A nanobody against a DUF4307 domain-containing protein

An exposed stretch of β-strand poses a mixed chemical problem: its backbone offers hydrogen bonds, while its side chains place hydrocarbon right beside charge. A binder must cover the first kind of side chain without stranding the second. The site here was such a surface, on a DUF4307 domain-containing protein from Actinomycetota, and the binder was a nanobody. All structures and changes in binding described here were computed, and none was measured.

Target sequence: MSQDKSQFDFNDRYGIKPARTWVRYAAVTAVLGAAWLLWAGLHHAQPALRSELISFITQDPRNPEIRYSIYREDGSQKVICTLAARDFDMNVVGQIEDTIEAGAKDVQRVISIPTRADAVNVGIERCRLIP

Starting nanobody: QVQLVESGGGLVQAGGSLRLSCAASGRTSSINFMGWFRQAPGKEREFVAAIGVRSGGTYYADSVKGRFTISRDNAKNTVYLQMNSLKPEDTAVYYCAANDKGIQYGDEASGYDYWGQGTQVTVSS

Co-folded model of the target and the binder:
Amino acid sequence: MSQDKSQFDFNDRYGIKPARTWVRYAAVTAVLGAAWLLWAGLHHAQPALRSELISFITQDPRNPEIRYSIYREDGSQKVICTLAARDFDMNVVGQIEDTIEAGAKDVQRVISIPTRADAVNVGIERCRLIP
Amino acid sequence: QVQLVESGGGLVQAGGSLRLSCAASGRTSSINFMGWFRQAPGKEREFVAAIGVRSGGTYYADSVKGRFTISRDNAKNTVYLQMNSLKPEDTAVYYCAANDKGIQYGDEASGYDYWGQGTQVTVSS
Repeated sequence: MSQDKSQFDFNDRYGIKPARTWVRYAAVTAVLGAAWLLWAGLHHAQPALRSELISFITQDPRNPEIRYSIYREDGSQKVICTLAARDFDMNVVGQIEDTIEAGAKDVQRVISIPTRADAVNVGIERCRLIP
Repeated sequence: QVQLVESGGGLVQAGGSLRLSCAASGRTSSINFMGWFRQAPGKEREFVAAIGVRSGGTYYADSVKGRFTISRDNAKNTVYLQMNSLKPEDTAVYYCAANDKGIQYGDEASGYDYWGQGTQVTVSS
């Protein structure tokens, strides 16, 4: 690689400066881009509250059971989860709010949901934190 | 009002087996779950196993899964805990419990539930 200082006058014809200025801008941009990607990745790492359906049982379709878990980043906050049981046509036939008191960050619950008609499916509608 | 009476506790060698029984009486129609908690000396009460009275669903703490089996006698309001491959760390007072709301894994035993007096299980090494 024999690109030396004698090329300054030659490169002016194309409006081209020695590549060292562009390399510094490219390096700075790459560092800033990497820092931004790292920062963005850290900000999207985990939500403050997650919920997961583990299983459900509809052997008694008027009293289905749901097993689910939540994870909360701040164990001092209560969680309310709305749980719903649905019939074959996806109509809600039973719904309750399950309150998880402040405590452990990882919590598993098993809840029975009384219904007004036969349920074939049970799920978590939503969970929210209570300040 | 519900009354729970445990039986079947005792002393057993490590690797041995015991079967606990819990008989429920009184106004049992409000009960959705029956199960077992245990409390070792100096430790907090912990969940062991539960069965959904209507569903027949069974639930176990990770520490006992594969070794303990919970069952229910449909003709009686009686729940059994078959404890196999017992270890010294299983030594505790075992409490039968029942509730109308639900169960949570871990140390939340809550005041909703009806409790028995407890039965001692001792596993010697």

Numbering runs sequentially along each chain rather than by an antibody scheme. In the starting model, the nanobody's CDR3 paired its backbone with target Gln108 and Val110. Phe33 of CDR1 lay across target Glu65, Val110 and Ser112, while Ser55 and Tyr59 of CDR2 hydrogen-bonded to Glu65. Each candidate was made from the current lead, initially this design, and compared with it. All replacements were in the binder.

With Arg54→Ile in CDR2, predicted binding was reduced, and the replacement was dropped. Arginine had rested against Asn63 in a target loop, whereas the isoleucine candidate could not be placed with confidence. A long, polar side chain may suit this loop better than a short hydrocarbon.

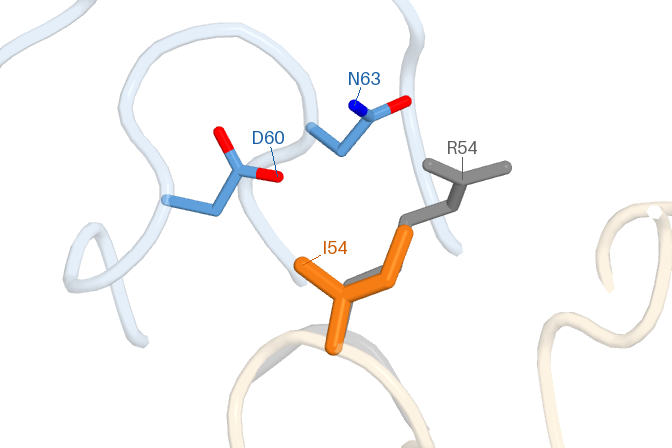
Arg54→Ile overlaid on the earlier pose near target Asp60 and Asn63, with the old side chain gray, the new one orange and target residues blue. The close-ups each come from a single predicted structure, whose polar contacts are dashed; a bond that most other predictions lack is treated as absent in the text.

Ser110→Trp in CDR3 improved the modelled interface and became the current lead. Serine had made no lasting contact, but tryptophan reached target Arg109. A broad indole ring can lie against an arginine side chain, which plausibly explained the gain.

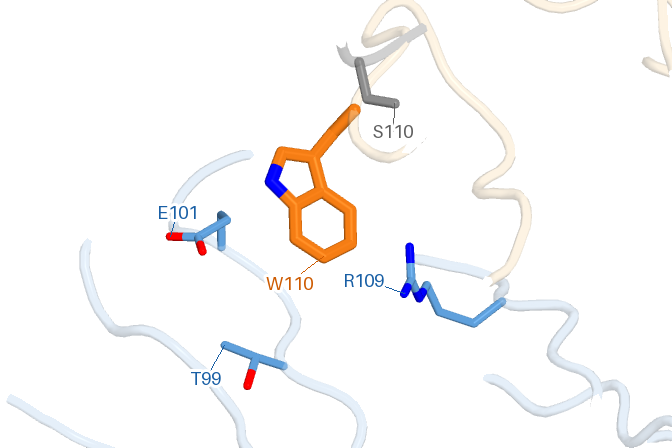
Ser110→Trp with target Thr99, Glu101 and Arg109.

Ser55→His was strongly disfavored by the calculation and was discarded. The serine had sat against target Glu65 and hydrogen-bonded to it, and with histidine no reliable binding geometry emerged. Histidine can also donate a hydrogen bond, so its size or shape was the likelier problem.

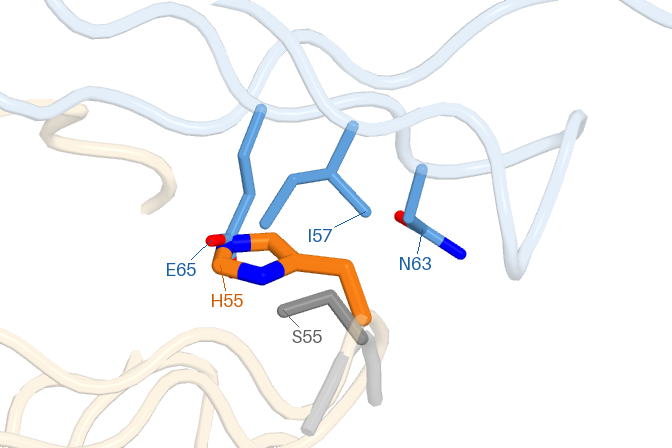
Ser55→His overlaid on the earlier pose near target Ile57, Asn63 and Glu65.

The candidate Phe33→Leu + Gly57→Arg was expected to be a much weaker binder, so the current lead stood. Phe33 had covered target Glu65, Val110, Ile111 and Ser112, and Gly57 had grazed target Ile57 and Glu65. The new complex was too uncertain to interpret. Either the lost ring or the added bulk could have been responsible.

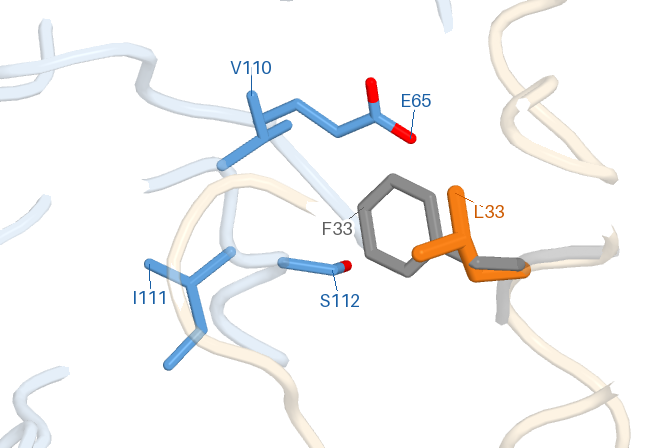
Phe33→Leu overlaid on the earlier pose near target Glu65, Val110, Ile111 and Ser112.

For Gly52→Arg, predicted binding was sharply reduced, and glycine stayed. It had only brushed target Glu65. An arginine beside a glutamate might suggest a salt bridge, but the model found no dependable placement, perhaps because there was no room for the side chain.

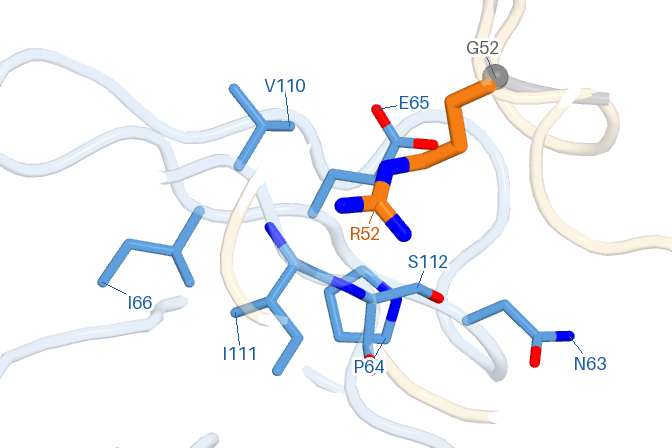
Gly52→Arg overlaid on the earlier pose near target Asn63 to Ile66 and Val110 to Ser112.

Under Phe33→Tyr + Ser55→Phe, the modelled interface deteriorated greatly, and neither replacement was kept. The pair added a hydroxyl to the ring over target Val110 and removed one that had bonded to Glu65, leaving the binding mode unresolved. Since histidine at position 55 had been as damaging, tyrosine could not be judged from this candidate.

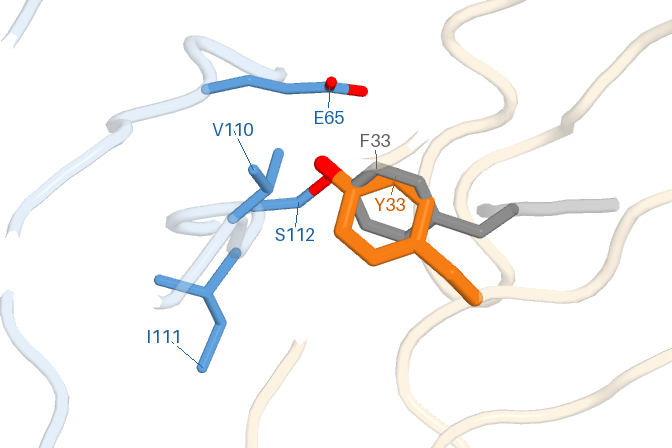
Phe33→Tyr with target Glu65, Val110, Ile111 and Ser112.

Asn99→Ser in CDR3 was expected to enhance affinity and was carried forward. Neither side chain touched the target consistently. Elsewhere, binder Lys65 no longer lay close to target Arg67, so relief of repulsion between positive charges may have helped, although the link to position 99 was indirect at best.

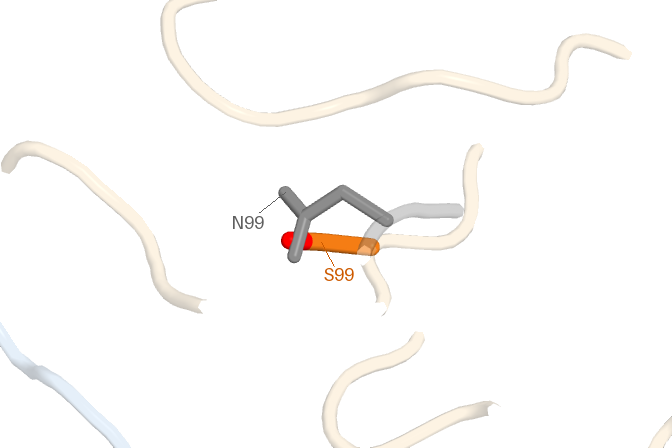
Asn99→Ser, with no target residue near enough to draw.

Phe33→Arg was heavily disfavored by the calculation and was set aside. The ring had lain on target Glu65, Val110 and Ser112, and without it the nanobody had no well-defined position. A flexible, charged side chain was probably a poor cover for valine, even with glutamate nearby.

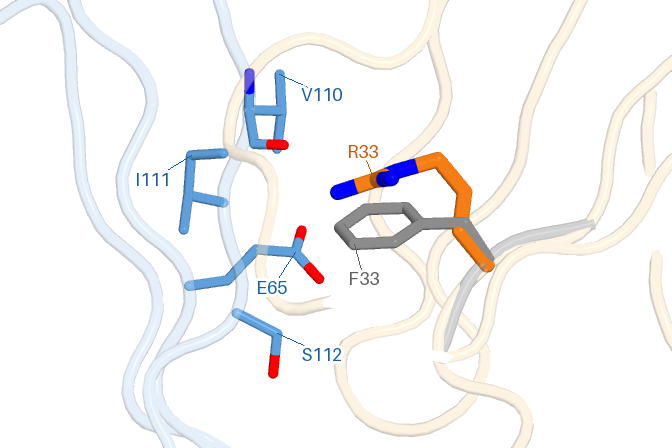
Phe33→Arg overlaid on the earlier pose near target Glu65, Val110, Ile111 and Ser112.

Gly52→Asn gave a candidate expected to bind far more weakly, and the current lead was retained. Glycine's light contact with target Glu65 gave way to an uncertain complex. A modest neutral side chain had now fared like a long charged one, suggesting a need for glycine's small size or backbone freedom.

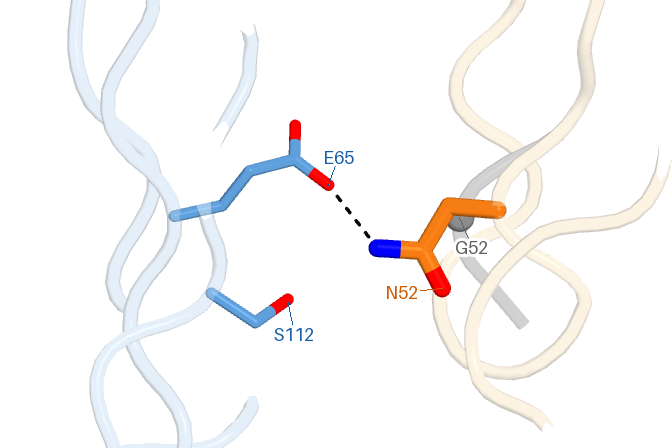
Gly52→Asn with target Glu65 and Ser112.

Predicted binding was reduced by Gly57→Ser + Trp110→Asp, which was not adopted. Serine at 57 only skimmed target Ile57 and Glu65, much as glycine had skimmed Ile57. Tryptophan had leaned on target Arg109 and Ile111, whereas aspartate made no persistent contact despite its complementary charge. The lost packing was the likelier cause, though the replacements were not separated.

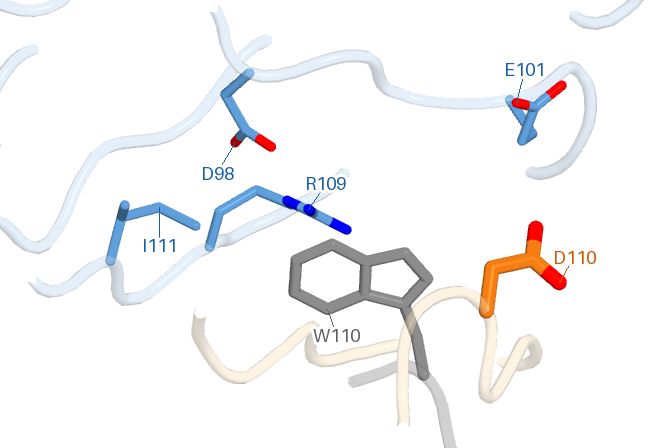
Trp110→Asp with target Asp98, Glu101, Arg109 and Ile111.

Met34→Arg + Ala109→Gly was favored by the calculation, and both entered the current lead. Neither position, in CDR1 and CDR3 respectively, held a contact with the target before or after. The contacts thus offered no explanation, and neither replacement could be credited alone.

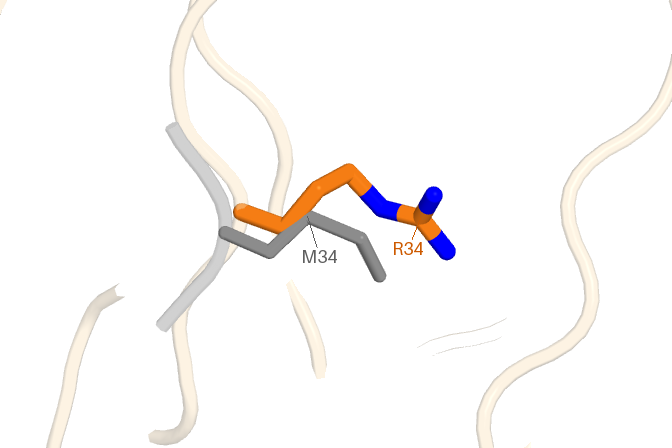
Met34→Arg, with no target residue near enough to draw.

Phe33→Ser was expected to reduce affinity severely and was not kept. Removing the ring that spanned target Glu65 and Val110 to Ser112 again left no trustworthy model of the complex. Serine and arginine differ widely in size, so their shared outcome pointed to the missing flat, nonpolar surface.

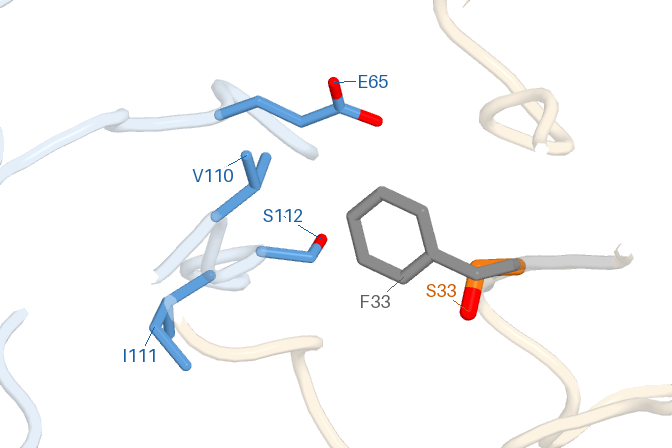
Phe33→Ser overlaid on the earlier pose near target Glu65, Val110, Ile111 and Ser112.

The reversion Trp110→Ser made the modelled interface deteriorate markedly, so tryptophan remained. Packing against target Arg109 and Ile111 vanished, and binder Ser55 also lost its packing against Glu65. This isolated replacement supported the value of the indole, which may have steadied the whole interface.

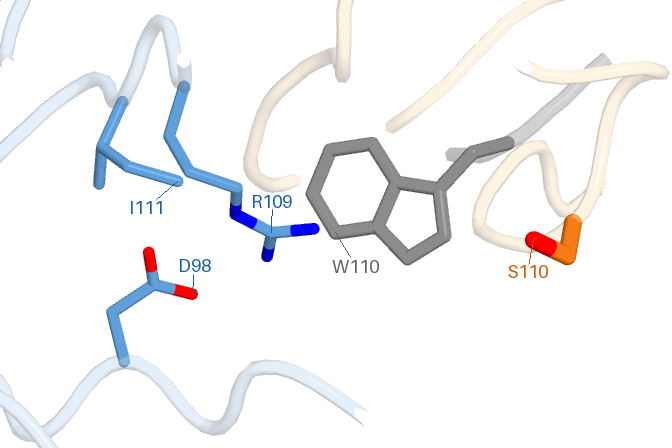
Trp110→Ser with target Asp98, Arg109 and Ile111.

Arg54→Leu was expected to make a weaker binder and was left behind. Leucine still touched target Asn63, and binder Tyr105 gained contact with Val110. However, binder Phe33 lost target Ile111, and binder Lys101 lost a backbone hydrogen bond to Ser112. With isoleucine also disfavored, arginine's length or polarity seemed to matter beyond simply touching Asn63.

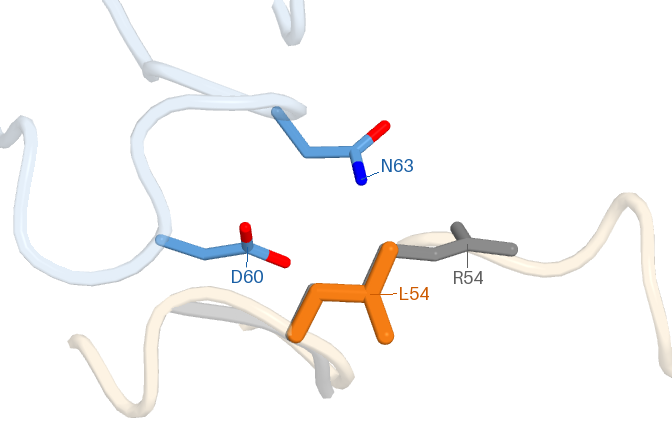
Arg54→Leu with target Asp60 and Asn63.

With Ile103→Phe in CDR3, predicted binding was greatly improved, and the candidate became the current lead. Phenylalanine preserved both the backbone hydrogen bond to target Val110 and the packing against it, while binder Tyr59 gained packing against Glu65 and Arg67. The larger ring may have covered the valine better and settled its neighbors.

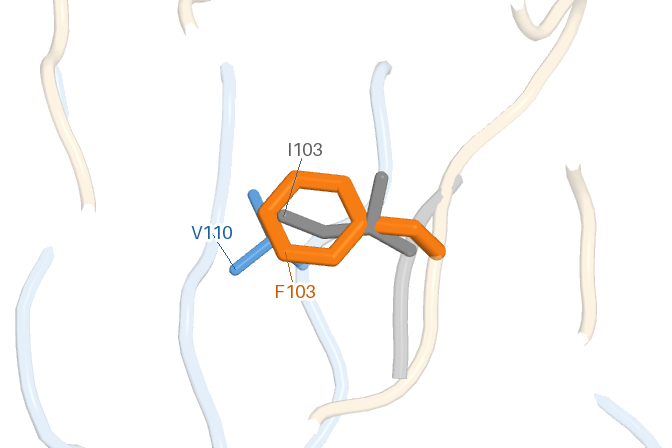
Ile103→Phe with target Val110.

That candidate was the best overall, combining Met34→Arg + Asn99→Ser + Ile103→Phe + Ala109→Gly + Ser110→Trp. Its interface was modelled with confidence, and it was expected to be a much stronger binder than the starting design.

Final nanobody: QVQLVESGGGLVQAGGSLRLSCAASGRTSSINFRGWFRQAPGKEREFVAAIGVRSGGTYYADSVKGRFTISRDNAKNTVYLQMNSLKPEDTAVYYCAASDKGFQYGDEGWGYDYWGQGTQVTVSS

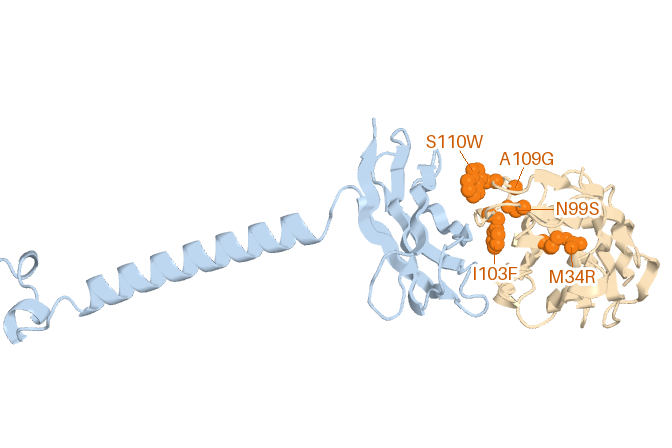
The final complex, with the target pale blue, the binder pale orange and side chains that differ from the start as orange spheres.

For this target, the predictions favored backbone pairing along the strand, with aromatic side chains covering it. Binder Tyr105, Phe103 and Lys101 formed backbone hydrogen bonds to target Gln108, Val110 and Ser112 respectively. Phenylalanine was preferred at binder positions 33 and 103, both against Val110, and tryptophan at 110, against Arg109 and Ile111. The target's charged groups were met by neutral hydrogen-bonding partners: Ser55 and Tyr59 for Glu65, Tyr105 for Arg67, and Gln104 for Arg109. Of these, only Ser55 was varied.

In CDR2, the calculations favored glycine at 52, a long polar arginine at 54 and a small hydroxyl side chain at 55. They argued against adding bulk at 52 or 55, putting branched hydrocarbons at 54, or trading the rings at 33 and 110 for small or charged residues, even where an opposite charge lay nearby on the target.